Target, the DUF3757 domain-containing protein from Yersinia: MRKINLATVLPIILYSHLLSASVSHCPEPNEIDGVHGLGLYSTVNSEWLGVSQGAENHGKVSHFLGATYFPYHSNAETIGILSSCSYALESGTIDMHMKDYESMQNGGFFVSLMGHKPWVRTPSTLTGDKFVCQSDDVKYCTFDRLDYYQICQYQTEDNS
Starting binder, a 64-residue minibinder: MSDEEERERLREEFRRYMEEAEQYPLGYLLRKPEQRAIASGDLEAMRALRDEMRRILEDRRRSQ

This is the structural model for those sequences.
Amino acid sequence: MRKINLATVLPIILYSHLLSASVSHCPEPNEIDGVHGLGLYSTVNSEWLGVSQGAENHGKVSHFLGATYFPYHSNAETIGILSSCSYALESGTIDMHMKDYESMQNGGFFVSLMGHKPWVRTPSTLTGDKFVCQSDDVKYCTFDRLDYYQICQYQTEDNS
Amino acid sequence: MSDEEERERLREEFRRYMEEAEQYPLGYLLRKPEQRAIASGDLEAMRALRDEMRRILEDRRRSQ
């Protein structure tokens, strides 16, 4: 893609692209390990971390339940926060959180749902709408990680 | 080194690790595991947590 025409580049970025970042999903259940019954769950390189809320939530990860996304702007599948990936344990549940909150200023944890159809908009009392993907297959609930420049562009107010 | 001496060193390491962890958005997740490990007094659990905390924090430093 060339930067020959600034007017063309700006509309193309806003209208035509799923982000060029890699397609991602929540970790597979077998990638998540618990630490000695302490309720701490992590993946390789601590890409994902979770902590059980109480003793009723314990044991090995059984299966994926779904994921929750909160938009940064109202009506914005373009940019938001992947709040959690949720899993069933042998007893109870665990929510896993992606690590990259600080790798860039405000943007290491932002993702995009643009072009990822399985997400269902659901009312939320805290932030307006949220998006939920329910599946036992992490590869069904896909999203894009955003690079620094995409995050900076999309965080600026682009409400119609 | 006695078990109680090792527990005391591990508690000191946890205190230092938690102080560093508070600099990161997900650092608060380590508080309950720390409390559980200390309350158990189980050296294997405490060592495992120390090692995991160290891995997490070292990874975060490299990402800065």
């Amino acid at each position: 893609m060339r930067k020959i025409n600034l007017a063309t580049v700006l509309p193309i970025i806003l209208y035509s692209h799923l982000l060029s970042a890699s397609v991602s999903h929540c970790p597979e259940p077998n990638e998540i390990d618990g630490v000695h019954g302490l309720g701490l769950y992590s993946t390789v390189n601590s890409e994902w971390l979770g902590v059980s809320q109480g003793a009723e939530n314990h044991g090995k990860v059984s299966h994926f339940l779904g994921a929750t996304y909160f938009p940064y702007h109202s009506n914005a599948e373009t940019i938001g926060i992947l709040s959690s990936c949720s899993y069933a344990l042998e007893s109870g549940t665990i929510d896993m959180h992606m690590k990259d909150y600080e790798s860039m200023q405000n943007g290491g944890f932002f993702v995009s749902l643009m072009g990822h159809k399985p997400w269902v908009r659901t009312p939320s009392t805290l932030t307006g709408d949220k998006f939920v993907c329910q599946s036992d297959d992490v590869k069904y609930c896909t999203f894009d990680r955003l690079d620094y420049y995409q995050i900076c562009q999309y965080q600026t107010e682009d409400n119609s | 080194m006695s078990d109680e001496e090792e527990r005391e060193r591990l508690r000191e390491e946890f205190r230092r690790y938690m102080e560093e962890a508070e600099q990161y958005p997900l650092g608060y997740l380590l508080r309950k595991p720390e409390q559980r490990a200390i309350a158990s007094g189980d050296l294997e659990a405490m060592r495992a947590l120390r090692d995991e905390m160290r891995r997490i924090l070292e990874d975060r430093r490299r990402s800065q």

The site on the target is made of strands and the loops beside them. Leu38, Leu40, Leu49 and Val51 offer greasy surface, with Val35 at one edge. Ser42, Ser52 and Gln53 offer polar groups, as does exposed backbone. Lys99 brings a positive charge, with Tyr101 and Glu102 nearby. The binder meets this site with a loop, helix 2 and helix 3. Every structure and outcome here is computed, not measured, so experiments could disagree.

Each candidate below is compared with the current lead, which at first is the starting binder. Try to answer each question before reading on.

## Candidate 1: Q23L

Gln23, late in the binder's helix 1, only grazes the target's Glu102. The change swaps a polar side chain for a greasy one. Tag the Q23L variant: better, worse or tie?

Result: Tie, by prediction. The current lead stays as it is. Leu23 holds no lasting contact with the target, while the binder's Leu26 and Leu29 pick up Glu102 and Gly50. A position this marginal probably has little influence.

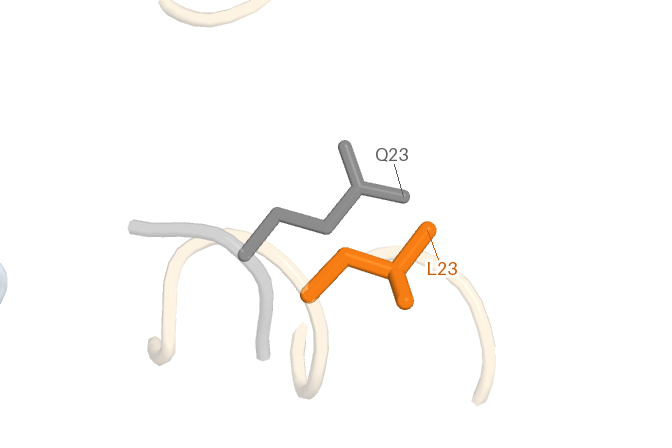
Close-up of Q23L, with the old side chain in gray, the new one in orange and the target's residues in blue, though none is close enough to be drawn. Dashes in these pictures mark polar contacts in a single prediction; the text goes by what most predictions agree on, which may be fewer bonds.

## Candidate 2: A21V/P33V

Ala21 in helix 1 has no lasting contact with the target. Pro33 in helix 2 rests against the target's Leu40 and Val51. Both become valine. Is A21V/P33V likely to be harmful to binding?

Result: Yes, it is predicted to be harmful, and the current lead is kept. Val33 still meets Leu40 and Val51 and adds Leu38, so its own contacts don't explain the drop. Elsewhere, the binder's Leu29 loses Leu49, which may contribute. The two changes can't be separated.

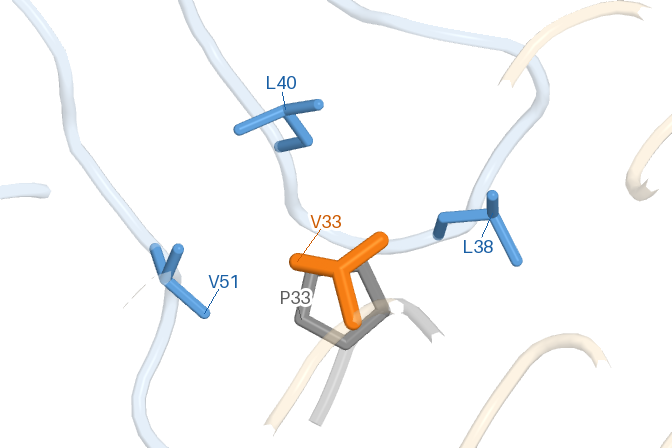
Close-up of P33V beside the target's Leu38, Leu40 and Val51.

## Candidate 3: K32T/P33E

Lys32 in helix 2 hydrogen-bonds to the target's Gln53, at both its side chain and its backbone. Next to it, Pro33 sits against Leu40 and Val51. Is binding to the target worse or better with K32T/P33E?

Result: Much worse, according to the model, so the current lead stands. The complex has no dependable predicted placement, and new contacts can't be read. A likely problem is that Glu33 puts a charge where proline met greasy residues, though the shorter Thr32 may matter as well.

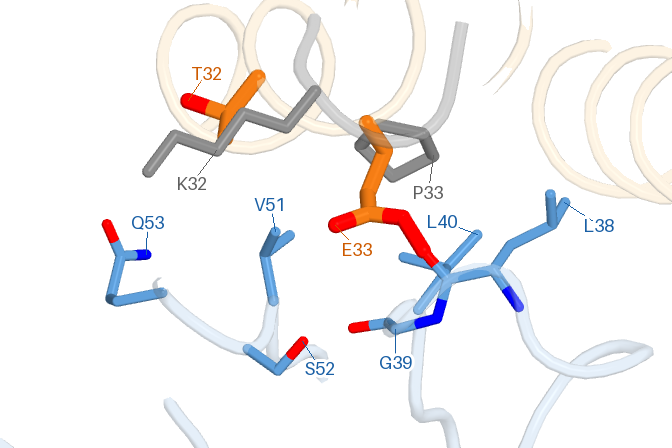
Close-up of K32T and P33E, with the target's Leu38, Gly39, Leu40, Val51, Ser52 and Gln53.

## Candidate 4: A45S

Ala45 in helix 3 lies against the target's Leu38. Serine is only slightly larger, but polar. Does A45S make this binder a better binder?

Result: Yes, it is predicted to, and A45S is carried forward in the new current lead. Ser45 still touches Leu38. Around it, Leu26 reaches Lys99, Ala48 trades His36 for Val35, and Arg55 bonds to Ser42, while Asp59 loses its salt bridge with Lys99. Serine's small size probably lets it fit, but the contacts don't clearly explain the gain.

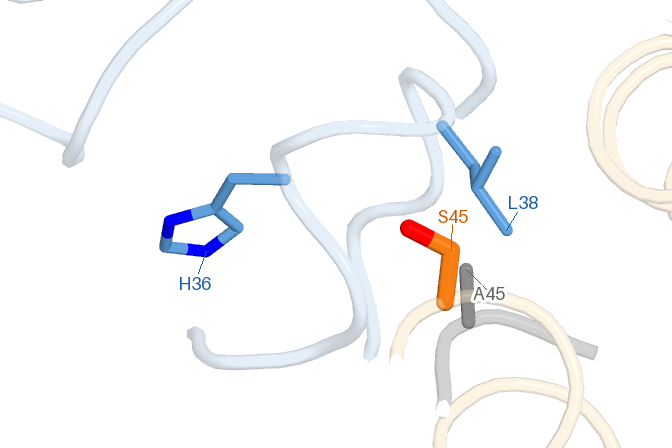
Close-up of A45S near the target's His36 and Leu38.

## Candidate 5: P25L

In the current lead, Pro25, in the binder's loop, just skims the target's Lys99. Is P25L an upgrade over the current lead for binding?

Result: No, the model sees a sideways move, and the current lead is unchanged. Leu25 brushes Glu102 instead. Leu26 loses His97 and Lys99, and Arg55 loses its bond to Ser46, yet the ranking hardly shifts. The contacts alone don't say why.

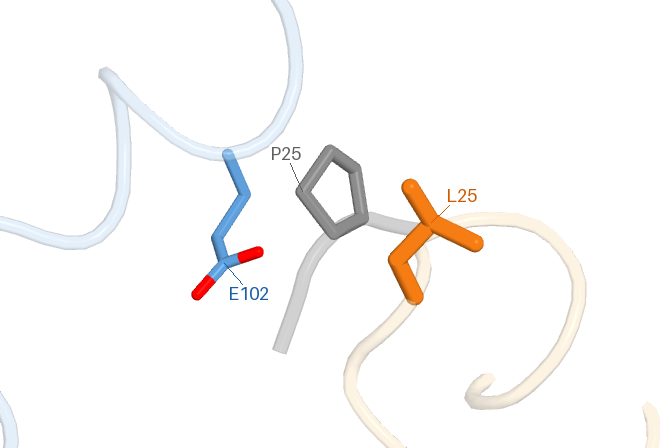
Close-up of P25L near the target's Glu102, with the old binder laid onto the new pose.

## Candidate 6: L29Q/I56T

Leu29 in helix 2 rests on the target's Leu49 and Val51. Ile56 in helix 3 lightly touches Ser42, Ser46 and Leu49. Both changes replace a greasy side chain with a polar one. Tag the L29Q/I56T variant: better, worse or tie?

Result: Worse, and by a large predicted margin. The current lead is retained. No reliable pose emerges to show what Gln29 and Thr56 do. Losing greasy surface opposite Leu49 is a plausible cause, but the pair doesn't show which change matters more.

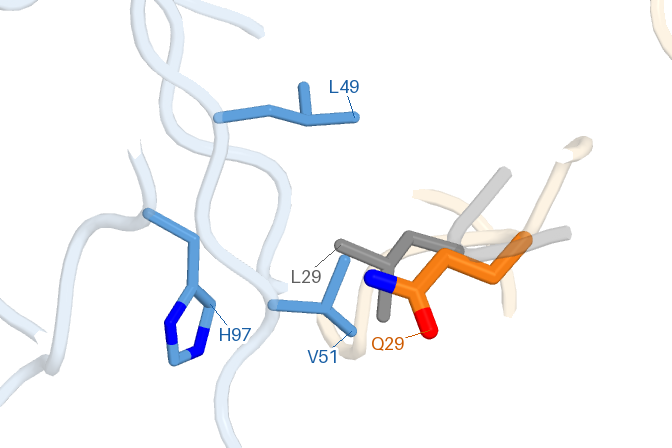
Close-up of L29Q by the target's Leu49, Val51 and His97, with the variant laid onto the earlier design's pose.

## Candidate 7: A37I

Ala37 in helix 2 sits against the target's Leu38. Isoleucine is also greasy, but much bulkier. Is A37I likely to be harmful to binding?

Result: Yes, the prediction is strongly harmful, and the current lead holds. The model gives no trustworthy placement for Ile37. Since the change adds bulk without adding polarity, lack of room is the likeliest reason.

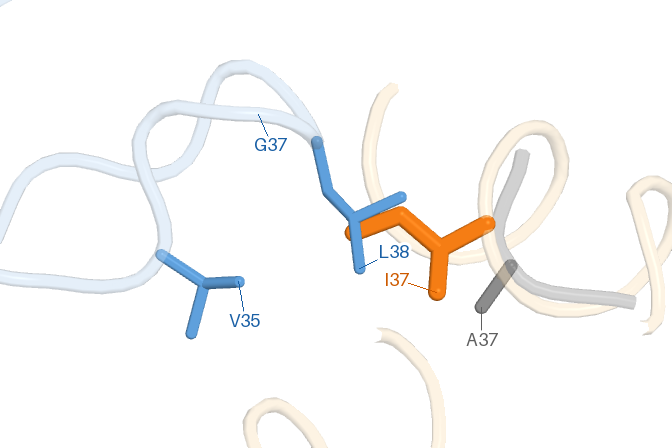
Close-up of A37I by the target's Val35, Gly37 and Leu38, with the variant laid onto the earlier design's pose.

## Candidate 8: R9E

Arg9, in helix 1, has no lasting contact with the target. The change reverses its charge. Is binding to the target worse or better with R9E?

Result: Neither; predicted binding is essentially unchanged, and so is the current lead. Glu9 also stays clear of the target. The binder's Arg60 no longer crowds Lys99 with like charge, but that brings no visible gain. Distance from the site probably explains the small effect.

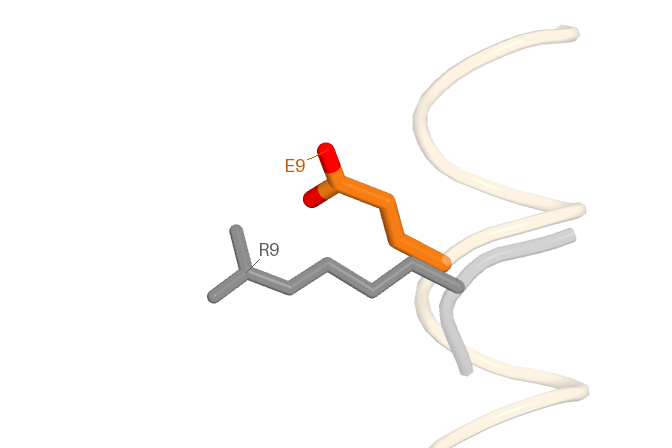
Close-up of R9E, where no target residue is close enough to be drawn.

## Candidate 9: L57I

Leu57 is in helix 3 but makes no lasting contact with the target. Isoleucine has the same size and greasiness in a different shape. Does L57I make this binder a better binder?

Result: No, it's predicted to be no different, and the current lead remains. Ile57 has no lasting target contact either. Leu26 gains Leu49, and Arg60 moves out of Lys99's reach. So mild a swap away from the target would be expected to do little.

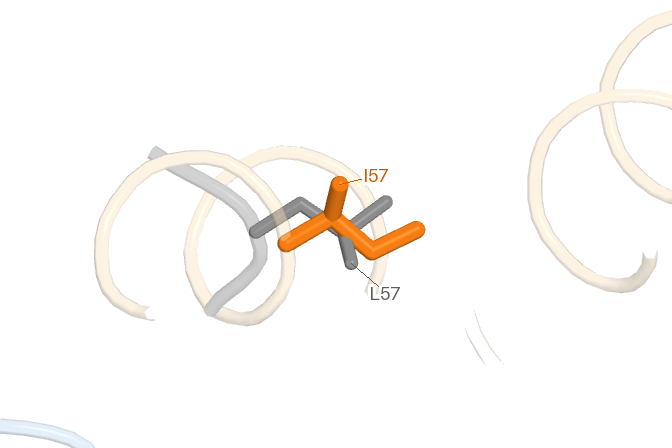
Close-up of L57I, with no target residue near enough to be drawn.

## Candidate 10: R36Q/I56Y

Arg36 in helix 2 hydrogen-bonds to the backbone of the target's Leu38 and Ser52 and lies along Leu38. Ile56 skims Ser42, Ser46 and Leu49. Is R36Q/I56Y an upgrade over the current lead for binding?

Result: No, it's a steep predicted downgrade, and the current lead stays. Gln36 keeps Leu38 but loses both backbone bonds. Tyr56 rests on Lys99, and Arg60 reaches Tyr101, while Arg55 loses its bonds to Ser42 and Thr43. The lost hydrogen bonds are a likely cause, though either change could be behind them.

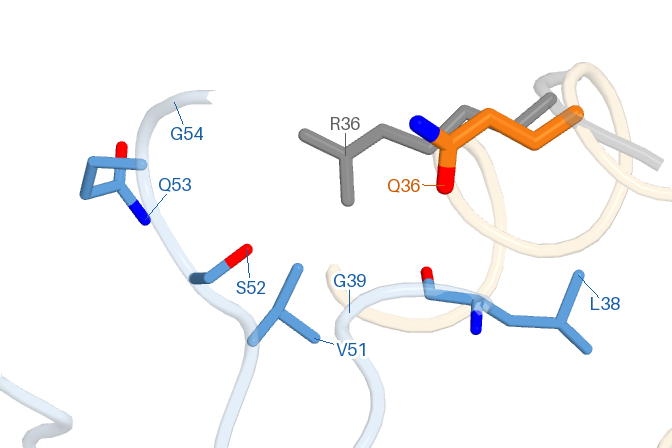
Close-up of R36Q with the target's Leu38, Gly39, Val51, Ser52, Gln53 and Gly54.

## Candidate 11: R36E/E52D

Arg36 holds the same backbone bonds and Leu38 contact. Glu52 in helix 3 rests on the target's Val35 and bonds to Ser42. One change reverses a charge; the other shortens an acid. Tag the R36E/E52D variant: better, worse or tie?

Result: Worse, again by a wide predicted margin, with no change to the current lead. The pose is too uncertain to show new contacts. Glu36 probably can't replace arginine's role, but the shorter Asp52 may share the blame.

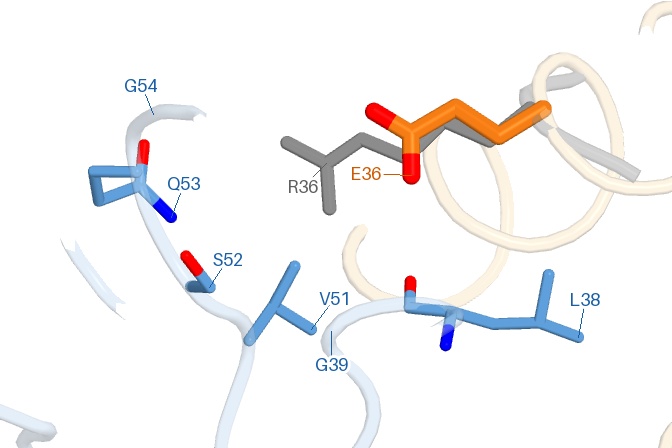
Close-up of R36E with the target's Leu38, Gly39, Val51, Ser52, Gln53 and Gly54.

## Candidate 12: R36I

Here position 36 changes alone. Arg36, with its backbone bonds to Leu38 and Ser52, becomes a purely greasy residue. Is R36I likely to be harmful to binding?

Result: Yes, very harmful by prediction, so the current lead is kept. Ile36 still touches Leu38 but makes neither hydrogen bond. With no second change to confuse matters, this suggests that greasy contact alone isn't enough here.

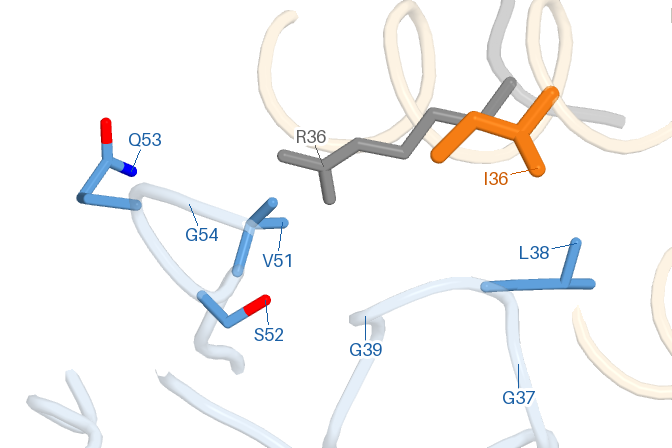
Close-up of R36I with the target's Gly37, Leu38, Gly39, Val51, Ser52, Gln53 and Gly54.

## Candidate 13: A37V/R55I

Ala37 sits on Leu38. Arg55 in helix 3 hydrogen-bonds to the target's Ser42 and Ser46 and to the backbone of Thr43 and Val44. Is binding to the target worse or better with A37V/R55I?

Result: Far worse in the model's view, and the current lead survives. No dependable placement is available for Val37 or Ile55. Isoleucine can't make arginine's side-chain hydrogen bonds, which may hurt, but the added bulk at 37 could also be responsible.

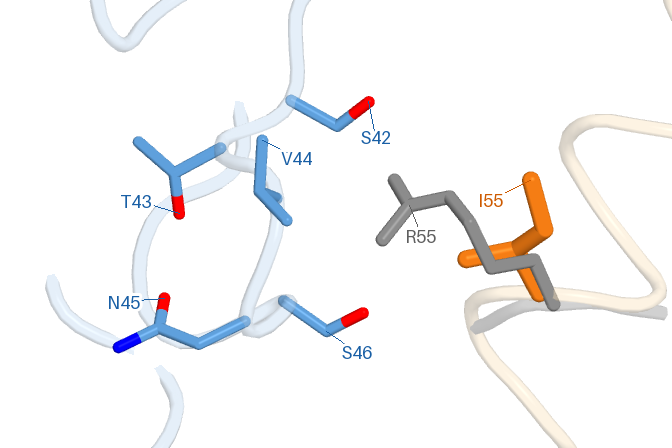
Close-up of R55I by the target's Ser42, Thr43, Val44, Asn45 and Ser46, with the variant laid onto the earlier design's pose.

## Candidate 14: L30M/R60D

Leu30 in helix 2 rests on the target's Leu40. Arg60 in helix 3 bonds to the backbone of Ser46 and lies along Lys99, despite their like charges. Does L30M/R60D make this binder a better binder?

Result: No, a much worse one by prediction, and the current lead is untouched. Met30 keeps Leu40, and Asp60 forms a salt bridge with Lys99. However, the bond to Ser46's backbone goes, Leu26 loses His97, and Arg55 loses Ser46. The lost contacts may outweigh the new charge pairing, but the pair leaves this open.

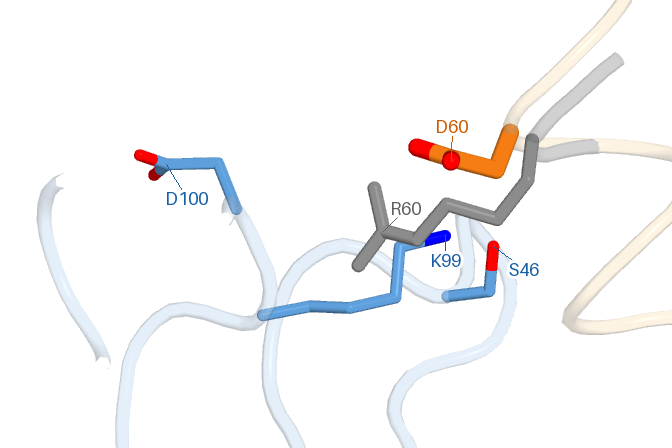
Close-up of R60D beside the target's Ser46, Lys99 and Asp100.

## Candidate 15: P25E

Pro25 skims Lys99, with the target's Glu102 nearby. The change adds a negative charge. Is P25E an upgrade over the current lead for binding?

Result: No, the model calls it a severe downgrade, and the current lead carries on. Glu25 grazes Glu102 and Ser103, and Leu26 loses both His97 and Lys99. Like charges repel, so Glu25 beside Glu102 is a likely trouble spot.

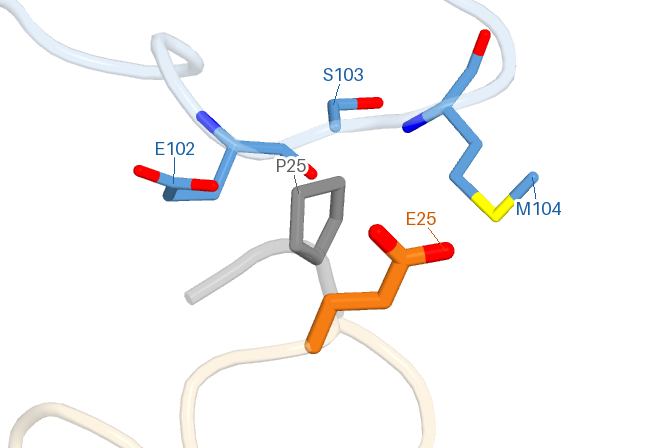
Close-up of P25E near the target's Glu102, Ser103 and Met104, with the old binder laid onto the new pose.

## Candidate 16: R36K/A37P

Arg36 bonds to backbone at Leu38 and Ser52, and Ala37 sits on Leu38. Lysine keeps the positive charge; proline restricts the helix. Tag the R36K/A37P variant: better, worse or tie?

Result: Worse, with a large predicted loss, so the current lead stays put. No clear pose shows where Lys36 and Pro37 go. Proline often disturbs a helix, which may matter here, but the effect of lysine can't be judged separately.

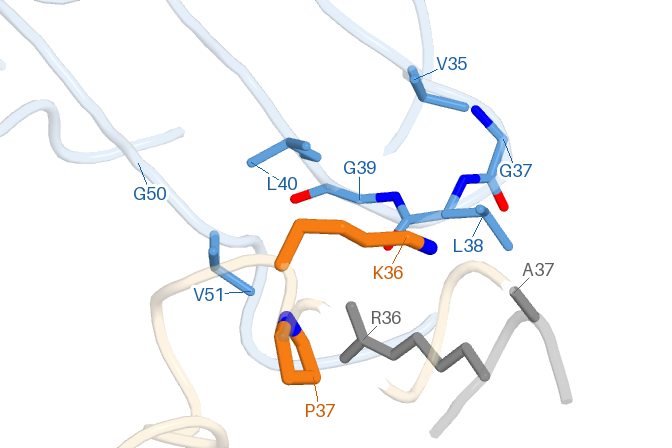
Close-up of R36K and A37P by the target's Val35, Gly37, Leu38, Gly39, Leu40, Gly50 and Val51, with the variant laid onto the earlier design's pose.

## Candidate 17: A37V

Valine returns at position 37, this time alone. Ala37 still rests against the target's Leu38. Is A37V likely to be harmful to binding?

Result: Yes, it's predicted to be highly harmful by itself, and the current lead is retained. The placement of Val37 is unreliable. Even this modest extra bulk seems to be too much, in line with A37I. It also means that A37V/R55I says little about Arg55.

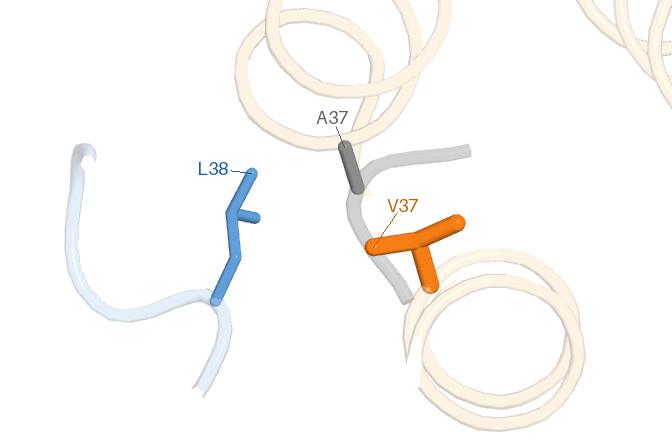
Close-up of A37V beside the target's Leu38.

## Candidate 18: P25N/P33I

Pro25 skims Lys99, and Pro33 rests on the target's Leu40 and Val51. One proline becomes polar, the other greasy and flexible. Is binding to the target worse or better with P25N/P33I?

Result: Much worse, the model predicts, and the current lead remains. No firm pose reveals the new contacts. Ile33 is still greasy, so loss of greasiness there can't be the reason; the cause stays open between the two changes.

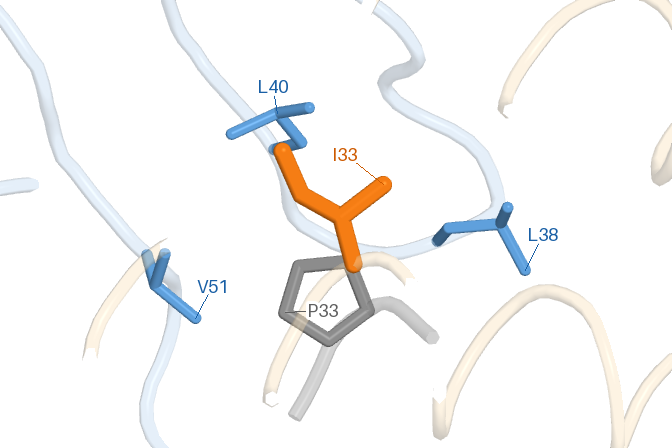
Close-up of P33I by the target's Leu38, Leu40 and Val51, with the variant laid onto the earlier design's pose.

## Candidate 19: E34N/R60Y

Glu34 in helix 2 has no lasting target contact. Arg60 bonds to Ser46's backbone and lies along the like-charged Lys99. Does E34N/R60Y make this binder a better binder?

Result: Yes, it's predicted to, and both changes are carried into the new current lead. Asn34 remains clear of the target. Tyr60 rests on Lys99, Asp59 regains its salt bridge there, and Leu49 reaches Val35, although Leu29, Leu30 and Arg55 each lose a contact. An uncharged aromatic ring probably suits Lys99 better than another positive charge, but the two changes weren't separated.

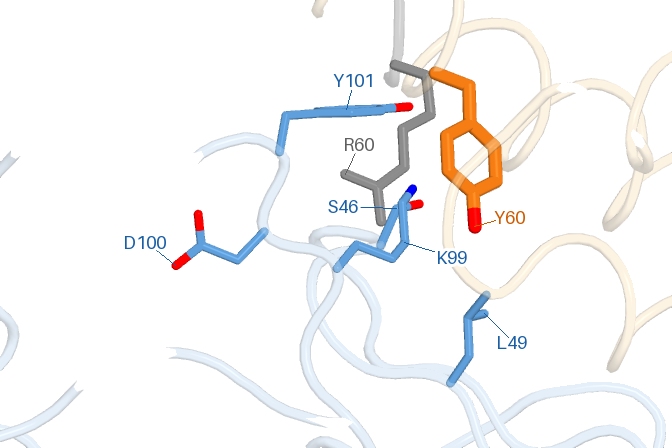
Close-up of R60Y with the target's Ser46, Leu49, Lys99, Asp100 and Tyr101.

## The best design and what the target wants

The last current lead is the best design overall. It carries E34N, A45S and R60Y, and is predicted to be far better than the starting binder.
Best design: MSDEEERERLREEFRRYMEEAEQYPLGYLLRKPNQRAIASGDLESMRALRDEMRRILEDYRRSQ

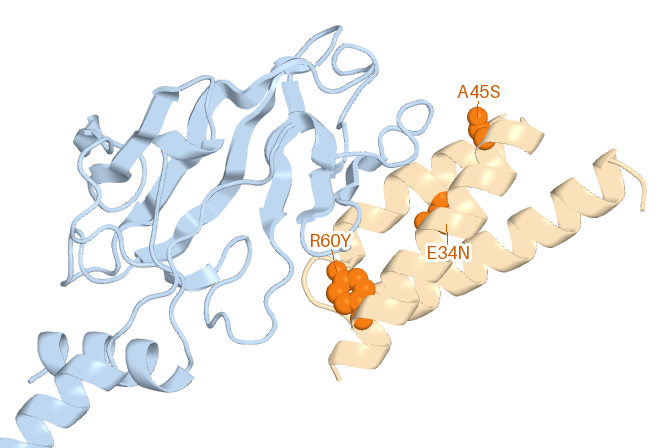
The whole complex, with the target in pale blue, the binder in pale orange and the side chains that differ from the start as orange spheres.

The predictions favor a small residue at 37, facing the target's Leu38: valine and isoleucine each fail there alone. Position 45 faces Leu38 too, and serine does better than alanine. Position 36 favors arginine, which combines contact with Leu38 and bonds to backbone; isoleucine alone keeps only the first.

Keep Pro33 against Leu40 and Val51, and greasy residues at 29 and 56 near Leu49. This advice is less certain, because every test there came with a second change. Lys32, bonded to Gln53, and Arg55, bonded around Ser42 to Ser46, also look worth keeping, but neither was tested alone.

Near Lys99, Asp59 supplies a salt bridge and Tyr60 an aromatic surface; aspartate at 60 came with a large loss, though alongside L30M. At 25, proline and leucine rank alike, while glutamate near Glu102 is best avoided. Positions 9, 23 and 57 tolerate the single changes tried, so they offer little leverage on binding.